# Editing a minibinder against a SnoaL-like protein

The target is a SnoaL-like domain-containing protein from Actinomycetes.

Target sequence: MVGFAGLWSRDGIIEFPFATANYPQRVEGRDAIENYLCDYPDLADVQTINDQTVHNTTDPDVVVVEFEVAGVVVRTGRPYQMRYIAVVTARDSEITRYRDYWSPQAAAEAFGGLEEFSAALISGESNA

Starting binder: MSKYIEYLIKRLERLSKGKDKRKSRLEKLVDLALFYIFGARGHSDEEKEYVYRKYREAIEEAEQ

Computed backbone of the complex, before any changes:
Amino acid sequence: MVGFAGLWSRDGIIEFPFATANYPQRVEGRDAIENYLCDYPDLADVQTINDQTVHNTTDPDVVVVEFEVAGVVVRTGRPYQMRYIAVVTARDSEITRYRDYWSPQAAAEAFGGLEEFSAALISGESNA
Amino acid sequence: MSKYIEYLIKRLERLSKGKDKRKSRLEKLVDLALFYIFGARGHSDEEKEYVYRKYREAIEEAEQ
């Protein structure tokens, strides 16, 4: 992935604290993160981010981000809309940690129910 | 240009005018992370490189 080498720190981490057991709990290291994102199943065509708010914390390297992701569900063509919180740590203009908080229940609803959402995740896993 | 990239370019202009340079830098890094996580899959390598270059140039300028 040319052009993104400086975004993640070498030992950077993405975490999914609210993810269900059939979803990765964390991805450690720049190379692993890039592979994970490259191989992630094509669930939604994201069109824009809404209501993005970045909150400072007492740690100058850590921010809390609230946002909404809007787009279209690839399989069905229906509107996709989900809210997220991310806790992001950055040093030396690189991301060292990204905690990706989202509701599995909301994701299941967005993709047409628990069975449809689980099927999409399994398809992505088999491609990994 | 996709709606997402249009959104990002407009945000970058607004962020680069902000008074709080540290917050603006962090918001630019967040914008890149969100794009890479949520949007990069739906875009060509040329589009992804364009967004990355625009954001990194702005981040580096703000660092002085």
């Amino acid at each position: 992935m040319v052009g993104f080498a400086g975004l993640w720190s070498r030992d950077g981490i993405i975490e999914f604290p609210f993810a269900t057991a059939n979803y990765p709990q964390r991805v450690e290291g720049r190379d692993a993160i890039e592979n994970y994102l490259c191989d992630y199943p094509d669930l939604a065509d994201v069109q824009t981010i809404n209501d993005q708010t970045v909150h400072n914390t007492t740690d100058p390297d850590v921010v809390v981000v609230e946002f909404e992701v809007a787009g279209v569900v690839v399989r069905t063509g229906r509107p996709y809309q989900m809210r997220y919180i991310a806790v992001v740590t950055a040093r030396d203009s690189e991301i060292t940690r990204y905690r990706d908080y989202w509701s599995p229940q909301a994701a299941a609803e967005a993709f047409g129910g628990l069975e449809e959402f689980s099927a999409a995740l399994i398809s992505g896993e088999s491609n990994a | 240009m996709s709606k997402y990239i249009e959104y990002l370019i407009k945000r970058l202009e607004r962020l680069s005018k902000g008074k709080d340079k540290r917050k603006s830098r962090l918001e630019k890094l967040v914008d890149l992370a969100l794009f890479y996580i949520f949007g990069a899959r739906g875009h060509s390598d040329e589009e992804k490189e364009y967004v990355y270059r625009k954001y990194r140039e702005a981040i580096e300028e703000a660092e002085q």

All structures and binding effects here are computed, not measured, and may be mistaken.

## 1. Positions 32 and 36

What happens with phenylalanine in place of Leu32 and leucine in place of Tyr36, both in the binder's second helix? Predicted affinity is lower than for the starting design, which remains the reference, our best so far. Phe32 adds contact with target Phe4, but where Tyr36 touched the target's Met1, Phe4, Leu7, Trp8 and Leu37, Leu36 reaches only Leu7. That shrunken footprint may outweigh the gain.

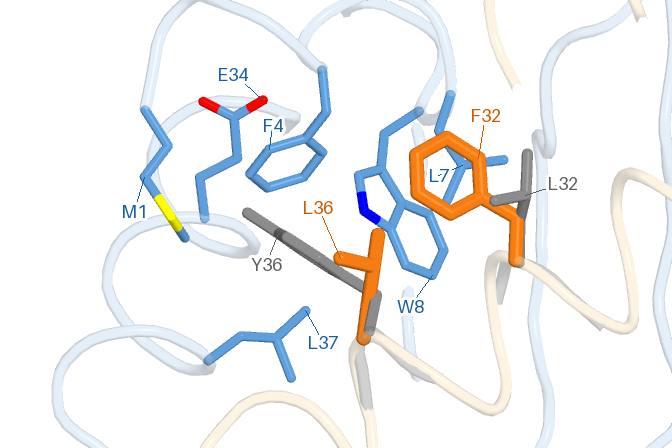
Leu36 and Phe32 near target Phe4, Leu7 and Trp8, with old side chains gray, new ones orange and target residues blue. Each close-up shows one of several predicted models, with close polar atoms joined by dashes; the description keeps to bonds found in a majority of the models.

## 2. Positions 34 and 41

How about lysine in place of Leu34, with methionine in place of the loop residue Arg41? Predicted affinity is far lower. Leu34 lay against target Phe67 and Tyr98; lysine leaves Tyr98, touches Ile49 and hydrogen-bonds to Gln52. Position 41 switches from target Asp42 to Tyr40. A charge beside aromatic rings is plausibly costly.

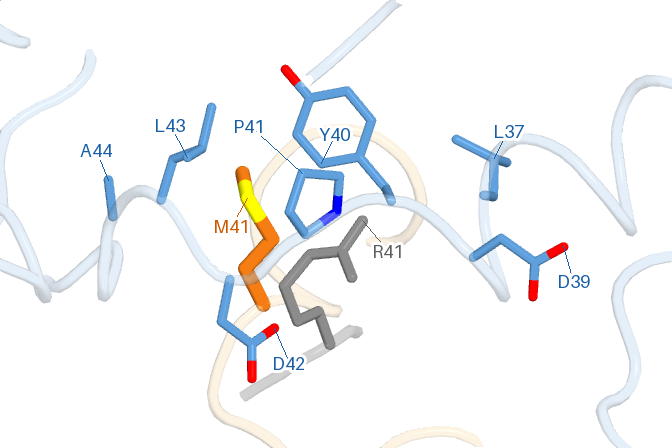
Methionine in place of Arg41, near target Tyr40 and Asp42.

## 3. Positions 25 and 34

Does lysine in place of Leu34 fare differently alongside tyrosine in place of Arg25? This pair is also predicted to be harmful, though less severely. Tyr25 hydrogen-bonds to the backbone of target Ser93, which arginine only grazed. Lys34 again trades target Tyr98 for Gln52, making the shared edit the likelier culprit.

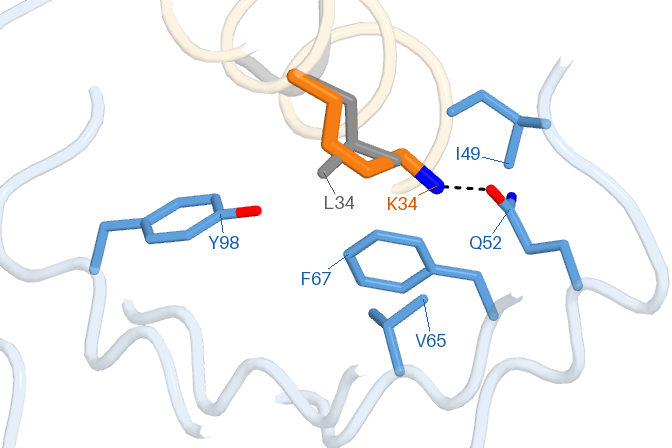
Lysine in place of Leu34, near target Gln52, Phe67 and Tyr98.

## 4. Positions 33 and 34

What of aspartate in place of Ala33 and histidine in place of Leu34? The variant has much lower predicted affinity. Both keep contact with target Tyr98, and hydrogen bonds form from Asp33 to target Trp8 and from His34 to Tyr98. But Asp33 also meets target Leu7 and Ile95, and the new bonds probably cannot repay stripping water from polar groups in such oily surroundings.

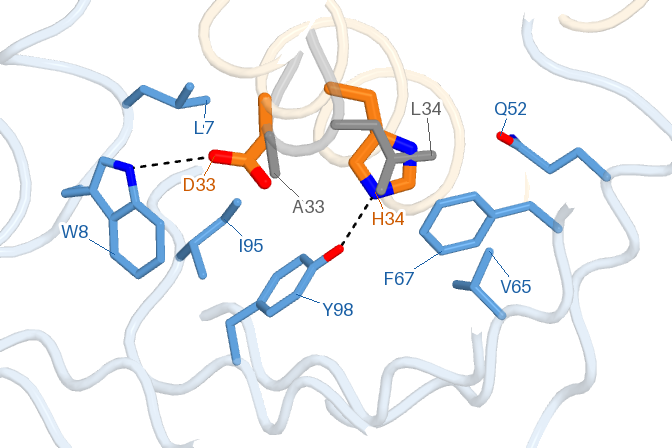
Asp33 and His34 among target Trp8, Phe67, Ile95 and Tyr98.

## 5. Positions 23 and 42

What follows from arginine in place of Lys23 and serine in place of Gly42? Predicted affinity is higher, and this variant becomes the reference. Lysine merely brushed target Val54 and Asn56; arginine hydrogen-bonds to the Val54 backbone and to Asn56. In the binder's loop, where glycine had no lasting contact, serine bonds to target Asp45 and the Val46 backbone. Either edit could be responsible.

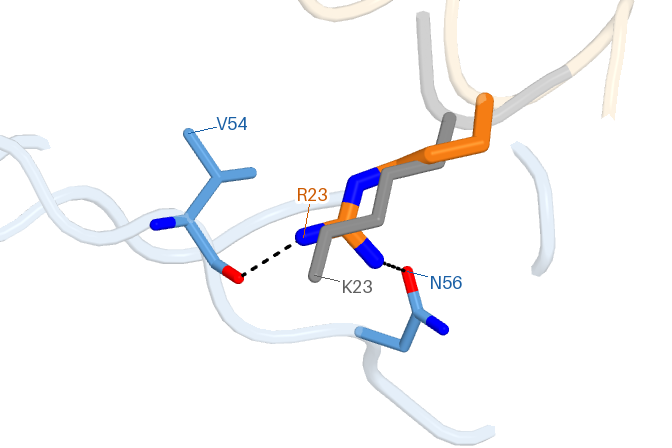
Arginine in place of Lys23, beside target Val54 and Asn56.

## 6. Positions 38 and 42

How does the binder take tryptophan in place of Phe38 and arginine in place of Ser42? Together they are predicted to be harmful. The larger ring keeps target Val69 and Tyr84 but exchanges Phe67 for Val46 and Ile49. Arg42 forms salt bridges with target Asp42 and Asp45 while giving up serine's backbone bond. Matching charges may matter less here than fit.

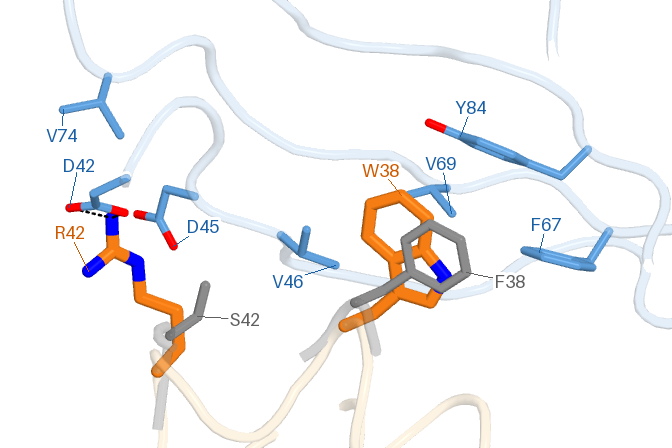
Trp38 and Arg42 near target Asp42, Asp45, Phe67 and Tyr84.

## 7. Positions 23 and 25

What changes with isoleucine in place of Arg23 and valine in place of Arg25? Predicted affinity is about the same, so the reference stays. Ile23 loses the hydrogen bonds to target Val54 and Asn56, and Val25, like arginine, only skims target Ser93. Those bonds seem dispensable, hinting that Ser42 drove the earlier gain.

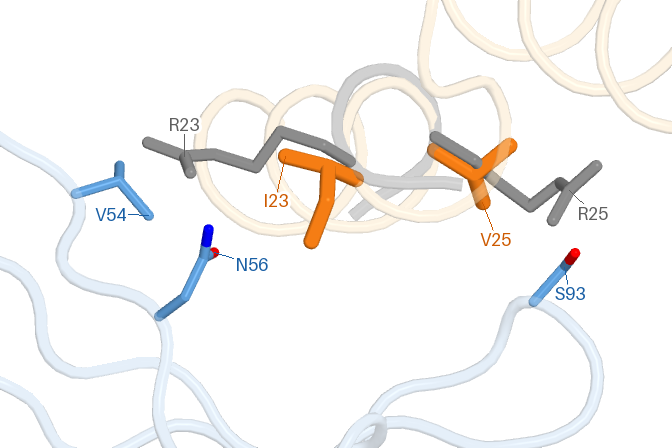
Ile23 and Val25 near target Val54, Asn56 and Ser93.

## 8. Positions 42 and 56

And phenylalanine in place of Ser42, with alanine in place of Arg56 in the third helix? Predicted affinity comes out lower. Phe42 touches target Asp42, Ala44, Asp45 and Val74 but cannot replace serine's hydrogen bonds. Ala56 touches target Phe4, whereas arginine bonded to the Ser93 backbone. Either polar loss could explain the drop.

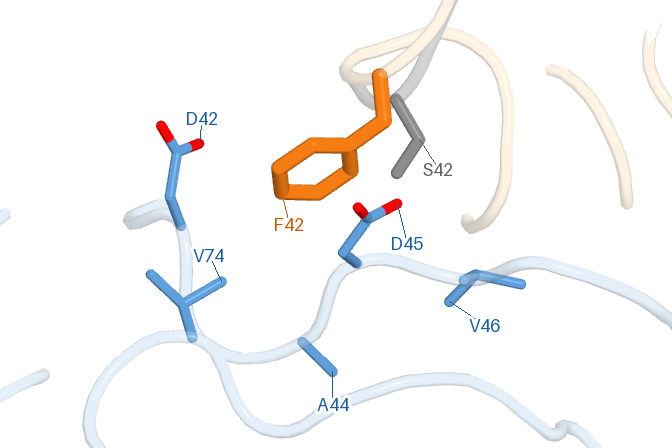
Phenylalanine in place of Ser42, near target Asp42, Ala44, Asp45 and Val74.

## 9. Positions 36 and 48

Do phenylalanine in place of Tyr36 and arginine in place of Lys48 matter? They are predicted to be harmless, and the reference is unchanged. Phe36 keeps target Phe4 and Leu7 but releases Trp8 and Leu37, while Arg48 loses lysine's contact with Phe4. Apparently this border of the interface has some slack.

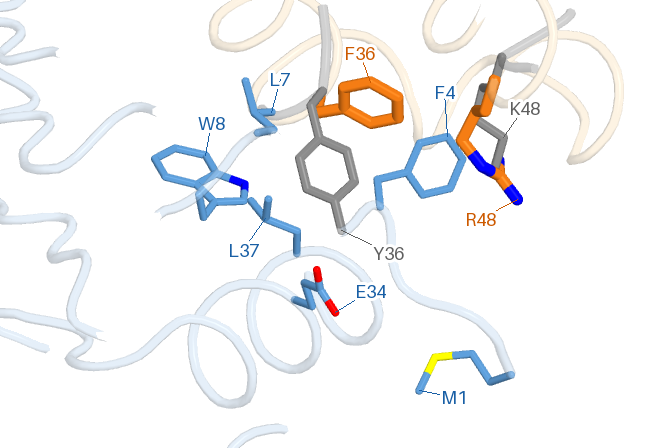
Phe36 and Arg48 near target Phe4, Leu7 and Trp8.

## 10. Positions 32 and 42

What comes of tyrosine in place of Leu32 and methionine in place of Ser42? The combination is predicted to be very harmful. Tyr32, like leucine, makes only glancing contact around target Leu7. Met42 rests against target Val46 and Gln47 without serine's hydrogen bonds, and binder Tyr4 loses those same residues. Methionine may be displacing the first helix.

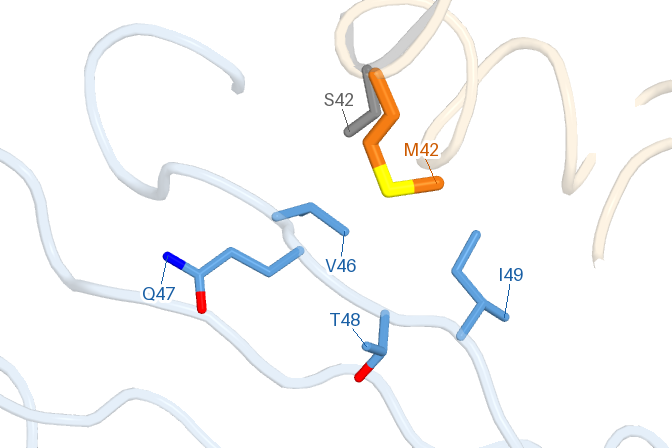
Methionine in place of Ser42 near target Val46 and Gln47, with the old binder overlaid on the new pose.

## 11. Positions 7 and 38

Suppose we put phenylalanine in place of Tyr7 and tyrosine in place of Phe38? Lower predicted affinity results. Position 7, in the first helix, loses target Ile49 and its hydrogen bond to Gln52. Tyr38 keeps the ring's neighbors and adds a bond to target Asp100, which may not repay burying a hydroxyl. The two effects cannot be separated.

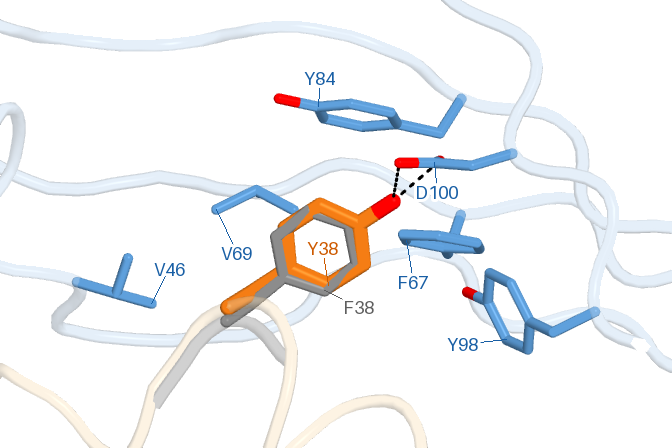
Tyrosine in place of Phe38, near target Phe67, Tyr84 and Asp100.

## 12. Positions 31 and 40

What about serine in place of Asp31 and valine in place of Ala40? Predicted affinity is sharply lower. Serine preserves the hydrogen bond to target Gln52, and valine reaches target Phe4, which alanine did not. Binder Tyr4 and Tyr7 lose target Gln47 and Ile49, respectively, but the contacts do not explain so large a fall.

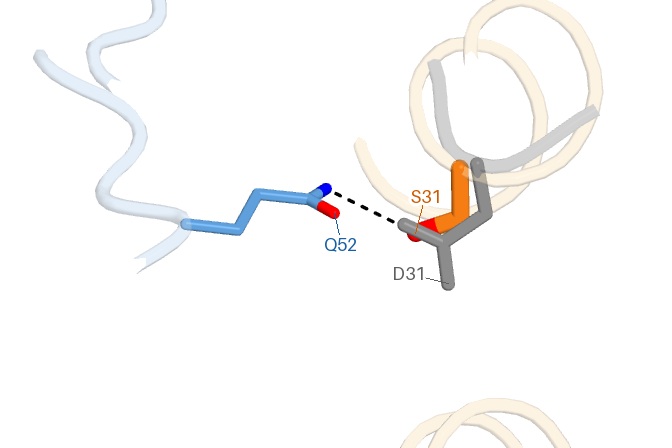
Serine in place of Asp31, beside target Gln52.

## 13. Positions 23 and 42

How does asparagine do in place of both Arg23 and Ser42? The change is predicted to be harmful. Asn23 scarcely reaches target Asn56, and Asn42 touches target Asp45 without serine's hydrogen bonds. Since isoleucine was tolerated at 23, suspicion falls on 42, where polarity alone seems insufficient.

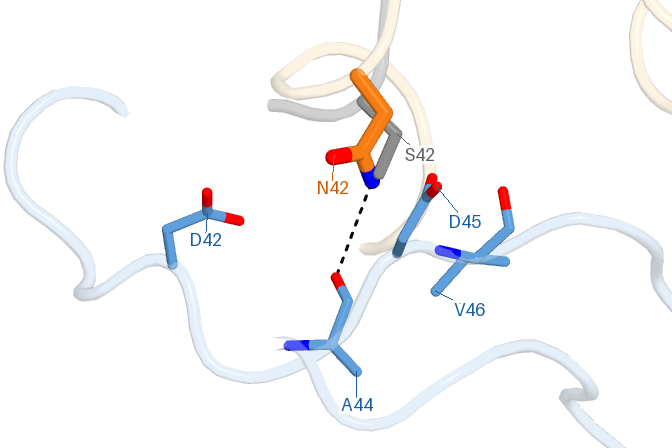
Asparagine in place of Ser42, near target Asp45 and Val46.

## 14. Positions 26 and 38

What do methionine in place of Leu26 and histidine in place of Phe38 bring? They are predicted to be helpful, giving a new reference. Leucine only brushed the target, while the longer methionine settles against its Asp61, Val63 and Ala90. His38 retains target Phe67, Val69 and Tyr84 with a smaller ring. Better filling at 26 is a plausible cause, though neither edit is tested alone.

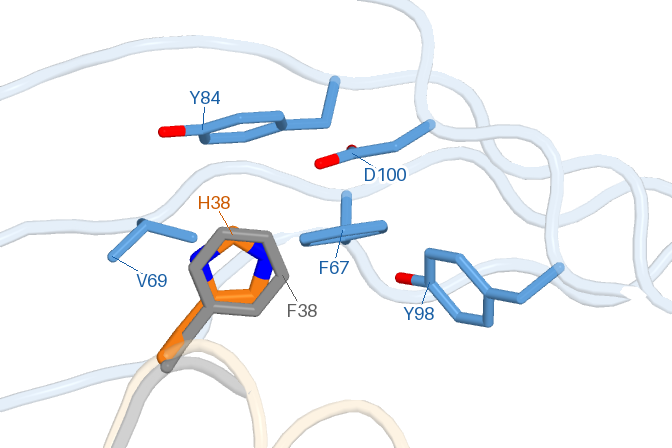
Histidine in place of Phe38, among target Phe67, Val69 and Tyr84.

## 15. Positions 23 and 48

Is anything altered by glutamate in place of Arg23 and isoleucine in place of Lys48? Predicted affinity holds roughly level, and the reference stands. Glu23 keeps a hydrogen bond to target Asn56 but leaves Val54; Ile48 touches target Phe4 as lysine did. Neither position appears to need a positive charge.

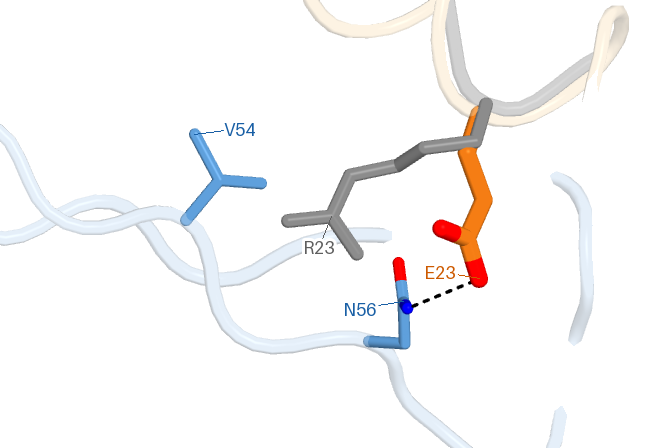
Glutamate in place of Arg23, near target Val54 and Asn56.

## 16. Positions 37 and 52

Where do methionine in place of Ile37 and phenylalanine in place of Tyr52 lead? The pair is predicted to be harmless, but is not carried forward. Met37 keeps target Trp8 and Tyr98, exchanging Leu37 for Ile14 and Asp100. Phe52 loses target Phe4 and the hydrogen bond to the Gly6 backbone. Gains and losses may simply cancel.

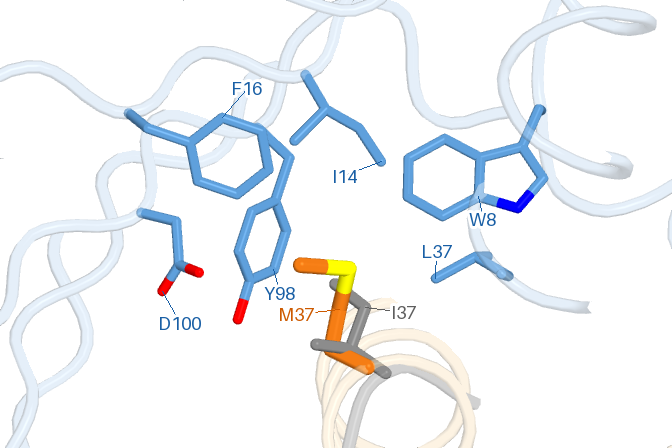
Methionine in place of Ile37, near target Trp8, Ile14 and Tyr98.

## 17. Positions 36 and 39

What happens with glutamine in place of Tyr36 and valine in place of Gly39? Predicted affinity is higher, making this the reference. Tyrosine lay against target Phe4 and Leu7; glutamine instead hydrogen-bonds to Trp8 and touches Leu37, perhaps supplying what leucine could not. Valine reaches target Ile49, where glycine only skirted Val46, and may also steady the helix. Binder Tyr7 loses its target contacts, so those seem dispensable here.

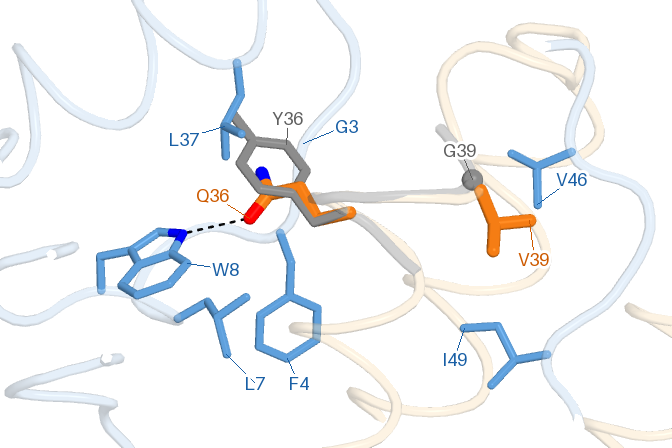
Gln36 and Val39 near target Trp8, Leu37 and Ile49.

## 18. Positions 26 and 52

What of arginine in place of Met26, with phenylalanine in place of Tyr52? Far lower predicted affinity follows. Arg26 abandons target Asp61, Val63 and Ala90 for Asn56 and the Thr57 backbone, and binder Arg23 loses its hydrogen bonds. Phe52 gives up only target Val2 and was tolerated earlier, so the charge at 26 is the likelier cause.

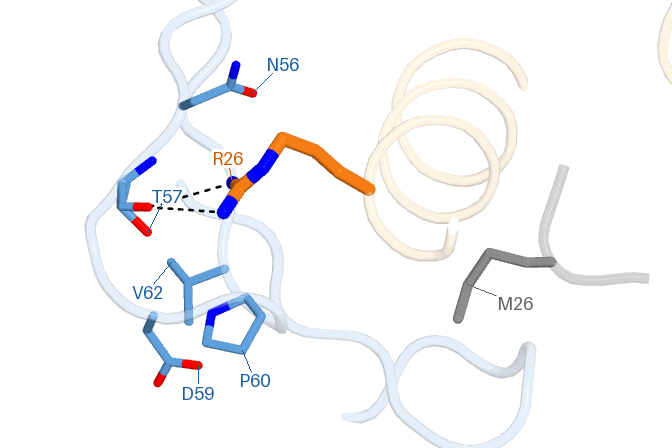
Arginine in place of Met26 near target Asn56 and Thr57, with the old binder overlaid on the new pose.

## What the target asks of a binder

The best design is variant 17, carrying Arg23, Met26, Gln36, His38, Val39 and Ser42. Its predicted affinity is far higher than the starting design's, and its modelled interface is confident.

Final binder: MSKYIEYLIKRLERLSKGKDKRRSRMEKLVDLALFQIHVARSHSDEEKEYVYRKYREAIEEAEQ

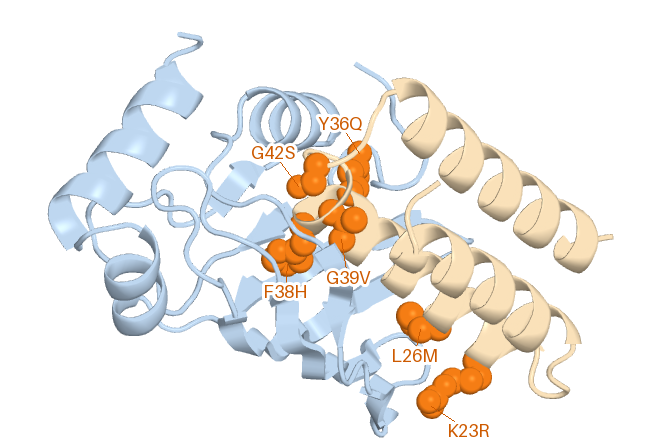
The final complex, with the target pale blue, the binder pale orange and side chains that differ from the start as orange spheres.

The binder's second helix carries most of the interface. The predictions favor nonpolar side chains along it: methionine at 26 against target Val63 and Ala90, alanine at 33 and leucine at 34 against Tyr98, isoleucine or methionine at 37 beside Trp8, and valine at 39 against Ile49. They also favor a compact ring at 38 among target Phe67, Val69 and Tyr84.

Polar groups are favored at particular spots: serine at 42 bonding to the target's Val46 backbone, and glutamine at 36 bonding to Trp8. Binder positions 23 and 48 look permissive.

The predictions argue against charges at binder positions 26, 33 and 34, aromatics at 32, larger rings at 38, and anything bigger than serine at 42. Because the edits came in pairs, each preference remains an inference.